The target is a DUF2383 domain-containing protein from Alphaproteobacteria, and the chain shown may be one domain of it. The binder is a 64-residue minibinder. Everything below about binding is read off predicted structures; nobody has measured any of it.

Target sequence: MKYLACALSVVALSACSTNPAPDMAAQSVIPSAERTNMQNADVNALQGITRHLIDSSSLYAAAAQDSENPAYTAQLNALSDRRRAMTNLFQARVAAMGAAPAESGDPIGTAHRVFMEARSLGNADTKVAVQEALRGENFLLTEITASANNMQLGASTRNFLNQQIAEVTADRDRLQVYASSLG

Starting design: MTEEELADLEREVNSLFERLLRVYRRIKRAGSISPDGYRELTDVYERYLDRYYEFKAGKRALSQ

Predicted complex (target, then binder):
């Protein structure tokens, strides 16, 4: 069966030609240390923001429960939902980089729950709720902006971070108006 | 911020968290919140958030 072996062997013999290192091996030729350093910096920045987004989503839901004003309650719940959606987006990006995305925040989420449970036995305080949400958004905007300008991060990561700034800025500005309106 | 200052800040964050839990347990056991209890709860919580966010920012800065 003389024609079969030659045609197949030419393609399969691609292993035989000029060091046809497997394409997977070619990707691993890039120095591990250099690739690891870039990915570690990107992953670390994204993970830090991810943990804050998880905590913010929890804080804003708790703040909504602490509000006596239905309009502010609705806004705080919507903000919490937007931060959960942003959490999912960051987690997906971390996973695409080959790292396990953060699934929980810091103990701050427990602090939010405990605070809400204790305050539910007394008077709600819409101003405090809005001010705490504003504090969280100011921190988020600062961290995203700092990471977007961090030249140790890859350009793709910085561009992704820049894409989030408009939404966070709009949300922070809205909270600032609400905070200024409360008396 | 130095690494030592960051470690001090972390300890303060943890201390405020533990104090928040103690205030919470006292209020929950009482079943109501007094004006002094409300002030303490709010003050501890707000200090915790301030120190927590300061710690997170300091940790990021030292990692750069």
């Amino acid at each position: 069966m003389k024609y079969l072996a030659c045609a197949l062997s030419v393609v399969a013999l691609s292993a035989c030609s000029t060091n046809p290192a497997p394409d997977m091996a070619a990707q691993s030729v890039i120095p591990s240390a250099e690739r690891t350093n870039m990915q570690n910096a990107d992953v670390n920045a994204l993970q830090g923001i991810t943990r804050h987004l998880i905590d913010s989503s929890s804080l804003y839901a708790a703040a909504a429960q602490d509000s006596e004003n239905p309009a502010y309650t609705a806004q705080l719940n919507a903000l919490s939902d937007r931060r959960r959606a942003m959490t999912n987006l960051f987690q997906a990006r971390v996973a695409a980089m080959g790292a396990a995305p953060a699934e929980s925040g810091d103990p701050i989420g427990t602090a939010h729950r405990v605070f809400m449970e204790a305050r539910s036995l007394g008077n709600a305080d819409t101003k405090v709720a809005v001010q705490e949400a504003l504090r969280g958004e100011n921190f988020l905007l600062t961290e995203i902006t700092a990471s977007a300008n961090n030249m140790q991060l890859g350009a793709s990561t910085r561009n992704f971070l820049n894409q989030q700034i408009a939404e966070v800025t709009a949300d922070r500005d809205r909270l600032q108006v609400y905070a200024s309106s409360l008396g | 911020m130095t690494e030592e200052e960051l470690a001090d800040l972390e300890r303060e964050v943890n201390s405020l968290f533990e104090r928040l839990l103690r205030v919470y347990r006292r209020i929950k056991r009482a079943g109501s919140i007094s004006p002094d209890g409300y002030r303490e709860l709010t003050d501890v919580y707000e200090r915790y958030l301030d120190r927590y966010y300061e710690f997170k920012a300091g940790k990021r800065a030292l990692s750069q």

The starting design lays two helices, joined by a loop, against a mostly helical surface of the target. In the model, helix 1 of the binder places Phe17, Leu20, Leu21, Tyr24 and Ile27 along the target stretch from Thr110 to Ala118. The loop adds Ile33, which sits against the target's Leu121. Helix 2 carries more of the contact: Tyr38 and Leu41 lie near the target's Arg119, Tyr45 reaches His112 and Glu132, and Tyr48, Leu49, Tyr52 and Tyr53 gather around Ile108. Charges frame this greasy middle. Binder Asp50 pairs with target Arg135, Lys56 with Asp106, and Arg60 with Glu143. One awkward spot is binder Glu46, which sits close to target Glu132, another negative charge.

### Design 1: Ile33 and Tyr53

The edits are leucine in place of Ile33 and alanine in place of Tyr53. Together they are predicted to be tolerated, and the running best stays the starting design. Leu33 keeps Ile33's contact with target Leu121 and adds Arg119 and Gly122. Ala53 gives up everything Tyr53 touched: His52, Ile108, Arg135 and Phe139. Contacts gained by neighboring residues, such as Tyr52 on Phe139, may offset that loss, but the pair can't be separated.

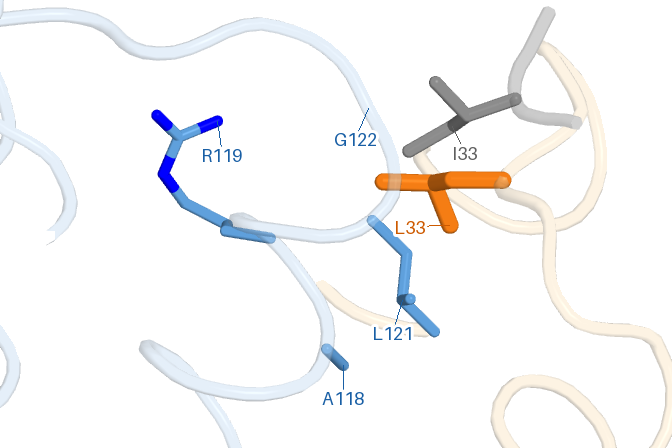
Leucine (orange) in place of Ile33 (gray), with target residues Ala118, Arg119, Leu121 and Gly122 in blue. Each close-up shows one of several predicted models, with close polar atoms joined by dashes; the text follows the consensus of the predictions, so the two can differ.

### Design 2: Gly37

The edit is asparagine in place of Gly37, near the start of helix 2. It ranks about level with the running best, which doesn't change. Neither glycine nor asparagine makes a steady contact with the target, so the interface probably has little stake in this position.

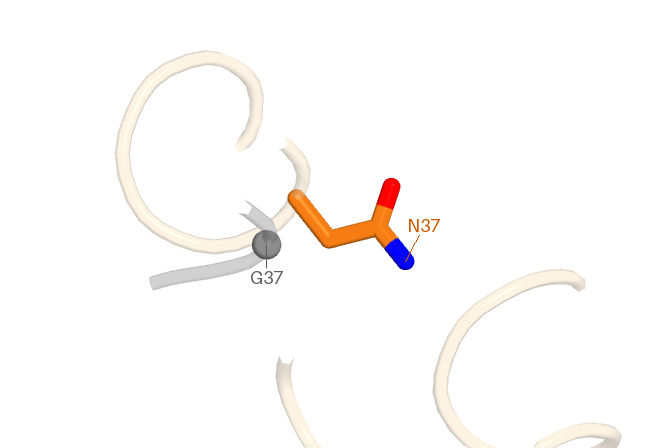
Asparagine in place of Gly37, with no target residue close enough to be drawn.

### Design 3: Lys56

The edit is leucine in place of Lys56, late in helix 2. This too is predicted to be tolerated, with no real change in rank, and is not carried forward. Lys56 pairs its positive charge with target Asp106 and lies against Phe139. Leu56 loses the charge pair but keeps Phe139, a nonpolar contact that may make up for it.

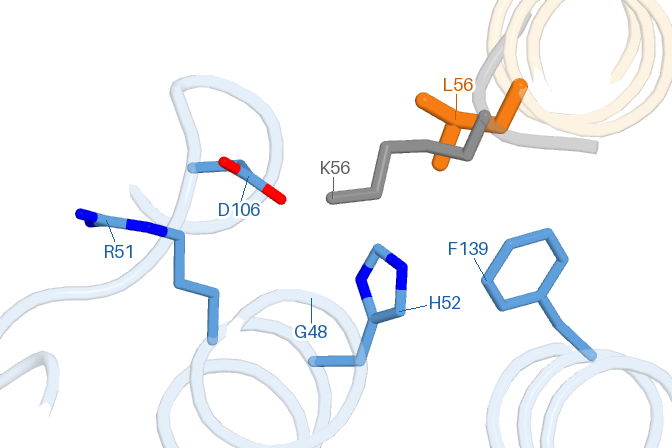
Leucine in place of Lys56, with target residues Gly48, Arg51, His52, Asp106 and Phe139.

### Design 4: Tyr38 and Tyr48

The edits are tryptophan in place of Tyr38 and glutamate in place of Tyr48. The pair is predicted to be damaging and ranks far worse, so the starting design stays on top. Tyr38 rests on target Arg119 and hydrogen-bonds to Asp125, while Tyr48 covers Ile108 and Ala111. The altered binder has no reliable predicted placement, so its new contacts can't be read. A charged glutamate facing two nonpolar residues is a plausible problem, but the tryptophan may share the blame.

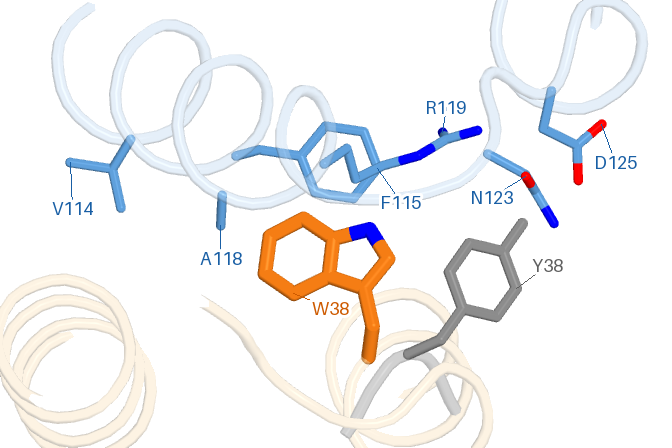
Tryptophan in place of Tyr38, laid onto the earlier design's pose, with target residues Val114, Phe115, Ala118, Arg119, Asn123 and Asp125.

### Design 5: Gly31 and Tyr45

The edits are phenylalanine in place of Gly31, in the loop, and leucine in place of Tyr45, in the middle of helix 2. The combination ranks worse than the running best and is dropped. Gly31 only grazes target Leu121. Tyr45 does much more, touching Ala111, His112, Phe115 and Glu132 and hydrogen-bonding to His112. Leucine can't make that hydrogen bond, which may contribute, though the model is too uncertain to show what replaces it.

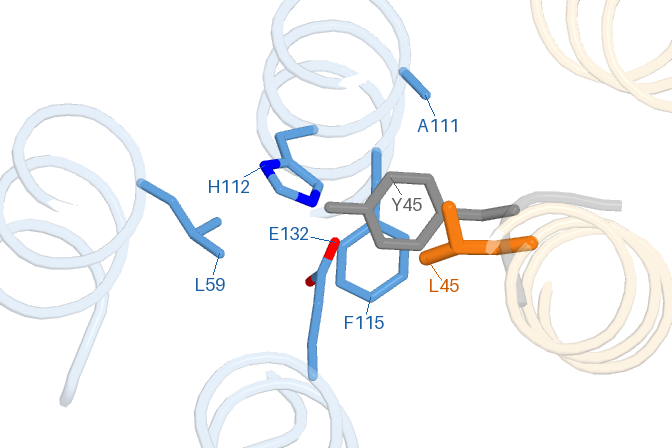
Leucine in place of Tyr45, with target residues Leu59, Ala111, His112, Phe115 and Glu132.

### Design 6: Ile27 and Arg60

The edits are glutamine in place of Ile27 and tyrosine in place of Arg60. They are predicted to be damaging together, ranking far worse, and neither is kept. Ile27 sits on target Ala118, and Arg60 forms a salt bridge with Glu143 near the far end of helix 2. Tyrosine has no positive charge to offer Glu143, and glutamine is more polar than isoleucine. Either could matter, and with no dependable pose the contacts don't decide between them.

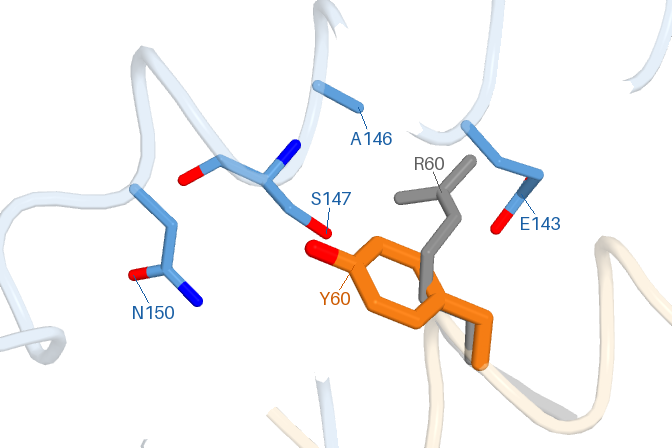
Tyrosine in place of Arg60, laid onto the earlier design's pose, with target residues Glu143, Ala146, Ser147 and Asn150.

### Design 7: Leu41

The edit is arginine in place of Leu41, on helix 2. It ranks worse, and the starting design remains the running best. Leu41 lies on target Phe115, Ala118 and Arg119. Arg41 trades all three for a salt bridge with Asp125, and the whole binder shifts, with Phe17, Leu20 and Leu21 each losing a contact on helix 1. The likely reason is that a charged side chain suits this largely nonpolar spot poorly, even with a new charge partner nearby.

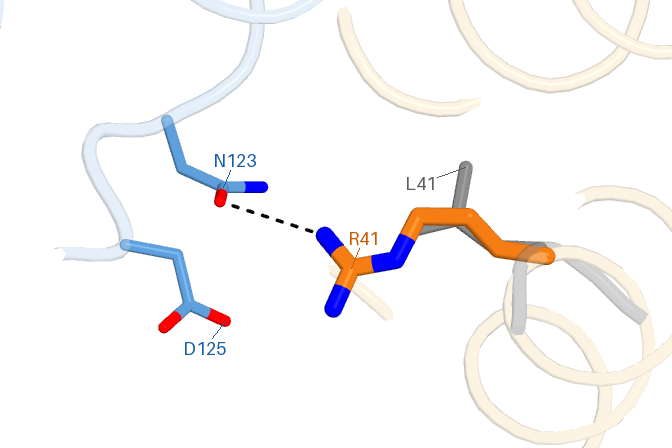
Arginine in place of Leu41, with the old binder laid onto the new pose and target residues Asn123 and Asp125.

### Design 8: Tyr24

The edit is tryptophan in place of Tyr24, on helix 1. It is predicted to be advantageous and ranks better, so Trp24 is carried forward in the new running best. Tyr24 touches target Val114 and hydrogen-bonds to Glu117. Trp24 loses that hydrogen bond but lies across Val114, Glu117, Ala118 and Leu121. Its larger aromatic surface probably suits this stretch.

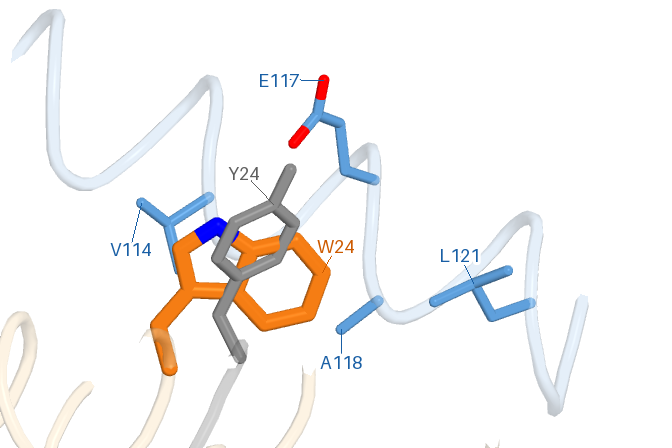
Tryptophan in place of Tyr24, with target residues Val114, Glu117, Ala118 and Leu121.

### Design 9: Thr42 and Tyr53

Made on the Trp24 design, the edits are lysine in place of Thr42 and phenylalanine in place of Tyr53. The pair ranks far worse, and the running best holds. Lys42 still touches target Phe115, as Thr42 does. Phe53 keeps only Phe139, losing His52, Ile108 and Arg135, and Tyr45 loses its hydrogen bond to His112. The lost contacts fit the poor ranking, but don't show which edit is responsible.

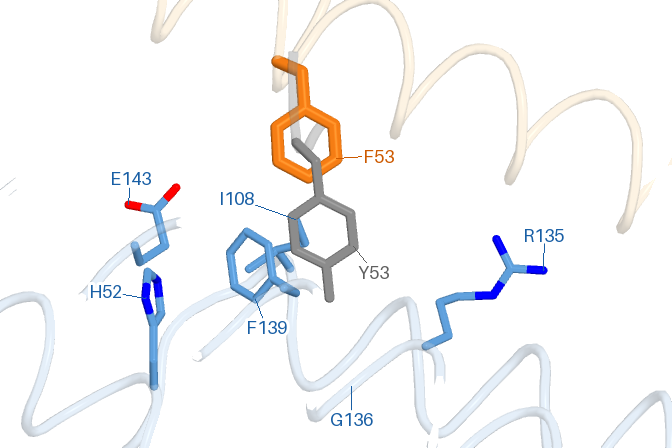
Phenylalanine in place of Tyr53, with target residues His52, Ile108, Arg135, Gly136, Phe139 and Glu143.

### Design 10: Arg25

The edit is phenylalanine in place of Arg25, on helix 1. It is predicted to be damaging, ranking worse, and is not kept. Neither side chain makes a steady contact with the target. Nearby, Trp24 loses Leu121 while Leu41 swaps Val114 for Phe115 and Ala118. These small rearrangements don't really explain the result.

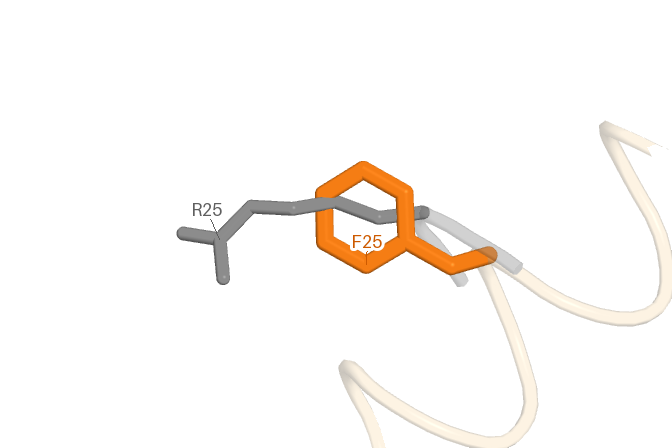
Phenylalanine in place of Arg25, with no target residue close enough to be drawn.

### Design 11: Ile33 and Arg60

The edits are glutamate in place of Ile33 and alanine in place of Arg60. Together they rank far worse, and the Trp24 design stays in front. Ile33 sits on nonpolar Leu121. Arg60 now touches Ala146 as well as pairing with Glu143. One edit puts a charge beside a greasy residue and the other removes a charge that had a partner, so both are suspects. The predicted pose is too unsure to say more.

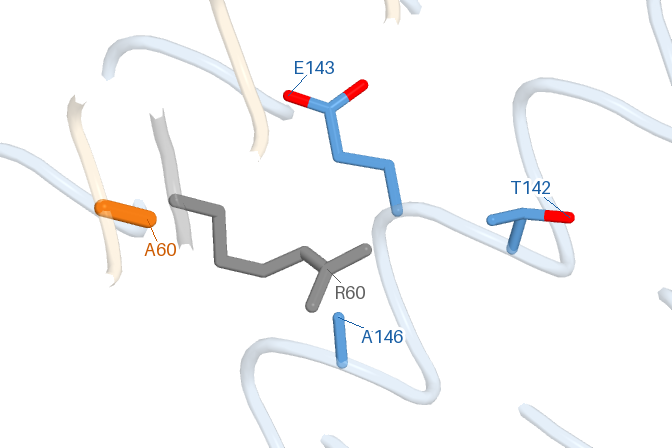
Alanine in place of Arg60, with target residues Thr142, Glu143 and Ala146.

### Design 12: Arg60

The edit is histidine in place of Arg60, this time alone. It is predicted to be damaging and ranks far worse, so arginine stays. Histidine is smaller and often uncharged near neutral pH, making it a weaker partner for target Glu143. That is a likely reason, though the model gives no trustworthy new contacts to confirm it.

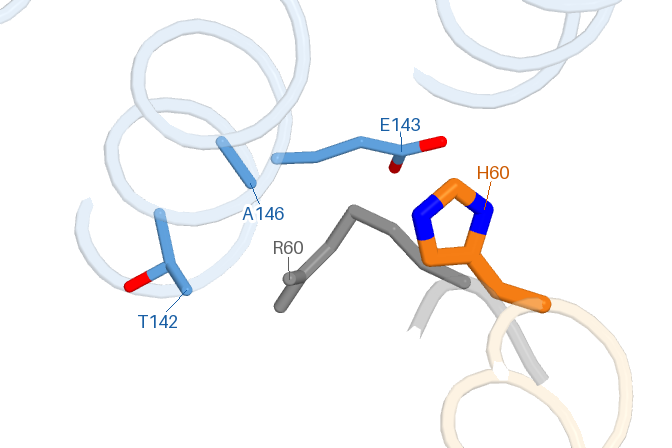
Histidine in place of Arg60, with target residues Thr142, Glu143 and Ala146.

### Design 13: Phe17 and Ser63

The edits are leucine in place of Phe17, on helix 1, and alanine in place of Ser63, near the end of helix 2. The pair ranks better, and both edits are carried forward. Phe17 rests on target Pro107, Thr110 and Ala111, whereas Leu17 only skims Pro107 and Ala111. Position 63 grazes Gln152 either way. Trp24 gains a hydrogen bond to Glu117, which may help, but the direct contacts don't account for the gain or assign it to one edit.

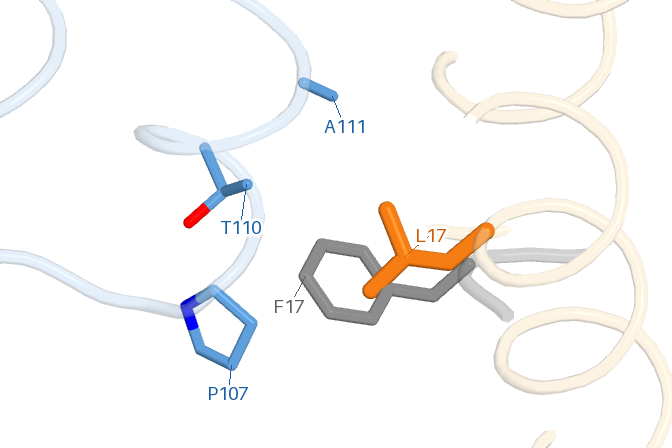
Leucine in place of Phe17, with target residues Pro107, Thr110 and Ala111.

### Design 14: Arg60

The edit is glutamate in place of Arg60. It ranks far worse, and the running best is unchanged. Where Arg60 pairs with target Glu143, Glu60 would bring a second negative charge, so repulsion is the probable cause. No dependable placement emerges for this binder.

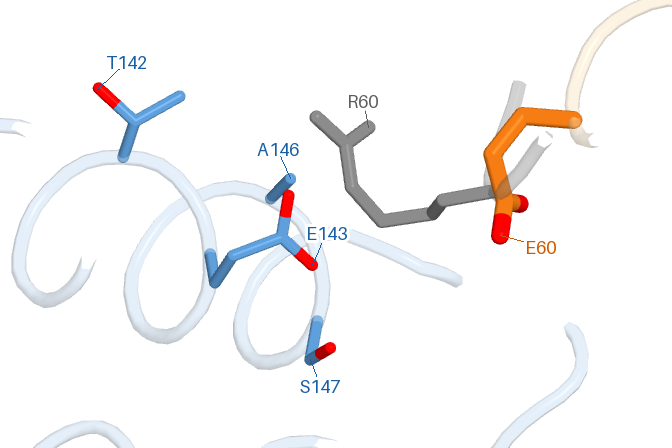
Glutamate in place of Arg60, with target residues Thr142, Glu143, Ala146 and Ser147.

### Design 15: Tyr52

The edit is methionine in place of Tyr52, on helix 2. It is predicted to be advantageous, ranking better, and Met52 joins the running best. Tyr52 hydrogen-bonds to target Asp106 and lies against Asp106 and Ile108. Met52 drops the hydrogen bond but keeps both contacts, and neighboring Tyr53 picks up Gly136. A nonpolar side chain beside Ile108 seems to serve at least as well here as the tyrosine.

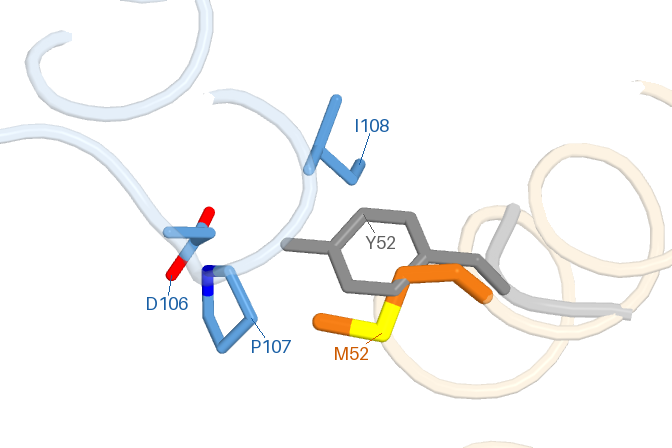
Methionine in place of Tyr52, with target residues Asp106, Pro107 and Ile108.

### Design 16: Tyr53

The edit is phenylalanine in place of Tyr53, now on its own. It ranks far worse and is rejected. Tyr53 touches target His52, Ile108, Arg135, Gly136 and Phe139. Phenylalanine differs only by lacking the hydroxyl, so that polar group may matter in this background. Yet alanine, which also lacks it, was tolerated alongside Leu33 in the starting design, so the reason remains open.

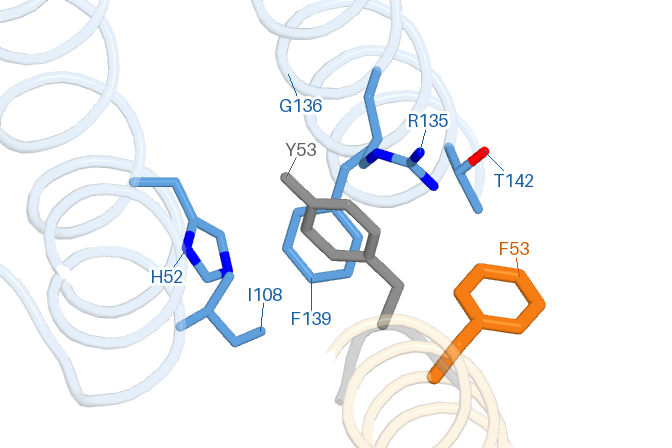
Phenylalanine in place of Tyr53, with target residues His52, Ile108, Arg135, Gly136, Phe139 and Thr142.

### Design 17: Tyr45

The edit is leucine in place of Tyr45, without a partner this time. It is predicted to be damaging and ranks far worse, so Tyr45 stays. Leu45 keeps target Ala111 and Phe115 but loses His112, including the hydrogen bond, and Glu132. Tyr38 and Leu41 also lose contacts. A purely nonpolar side chain probably can't satisfy this mixed pocket.

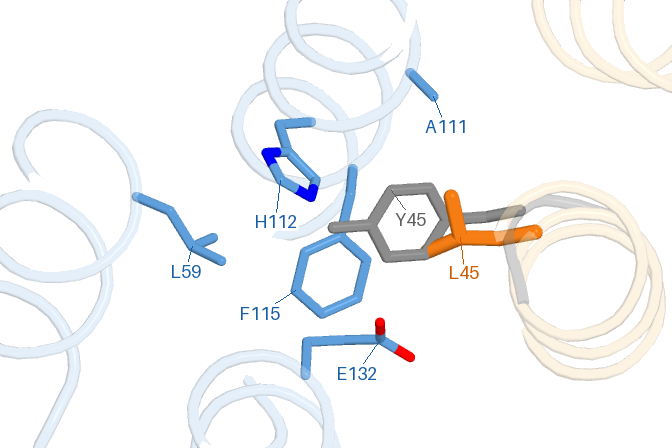
Leucine in place of Tyr45, with target residues Leu59, Ala111, His112, Phe115 and Glu132.

### Design 18: Lys56

The edit is phenylalanine in place of Lys56. It ranks far worse, and the running best stands. Phe56 loses the salt bridge with target Asp106 yet touches more residues: His52, Asp106, Ile108 and Phe139. Elsewhere, Trp24 loses its hydrogen bond to Glu117 and Ile33 leaves Leu121. Losing the charge pair can't be the whole story, since leucine lost it too and was tolerated in the starting design. The bulky ring may disturb its surroundings.

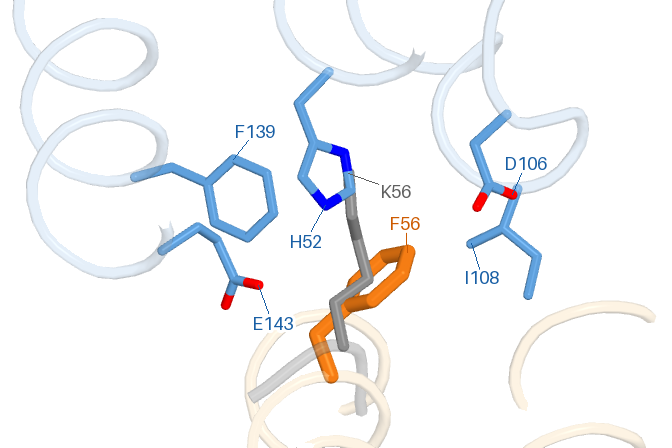
Phenylalanine in place of Lys56, with target residues His52, Asp106, Ile108, Phe139 and Glu143.

### The best design

The overall best is the design from the Tyr52 edit, carrying Leu17, Trp24, Met52 and Ala63. It is predicted to rank far better than the start, with a confidently modelled interface.

Final design: MTEEELADLEREVNSLLERLLRVWRRIKRAGSISPDGYRELTDVYERYLDRMYEFKAGKRALAQ

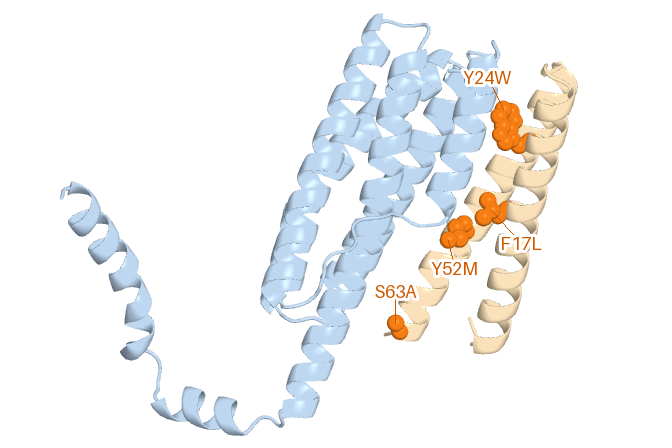
The whole final complex, with the target pale blue, the binder pale orange, and the side chains that differ from the start shown as orange spheres.

### What this target wants from a binder

The predictions favor a broad aromatic at position 24, where tryptophan covers target Val114, Glu117, Ala118 and Leu121. At position 52 they favor methionine against Ile108 and Asp106. Leu17 and Ala63 are worth keeping as a pair, since their effects were never separated.

The clearest requirement is arginine at position 60, facing target Glu143. Histidine and glutamate each rank far worse alone, and tyrosine and alanine do so in combination with other edits. Tyr45 also looks important: it offers both an aromatic face and a hydrogen bond to His112, and leucine fails there alone as well as in a pair. Leu41 should stay nonpolar, as arginine ranks worse.

Some positions call for more caution. Tyr53 is best kept in the final background, although alanine was once tolerated with Leu33. Lys56 pairs with Asp106; leucine was tolerated early, but phenylalanine is predicted to be damaging later. Position 33 accepts leucine in a tolerated pair, while glutamate appears only in a damaging one. Tyr38 and Tyr48 were changed only together, so keeping both is the safer choice.

Overall, the predictions favor nonpolar and aromatic side chains along the middle of the interface, with a positive charge opposite Glu143. They advise against placing charge on the greasy stretch, and against assuming that more contacts mean a better binder.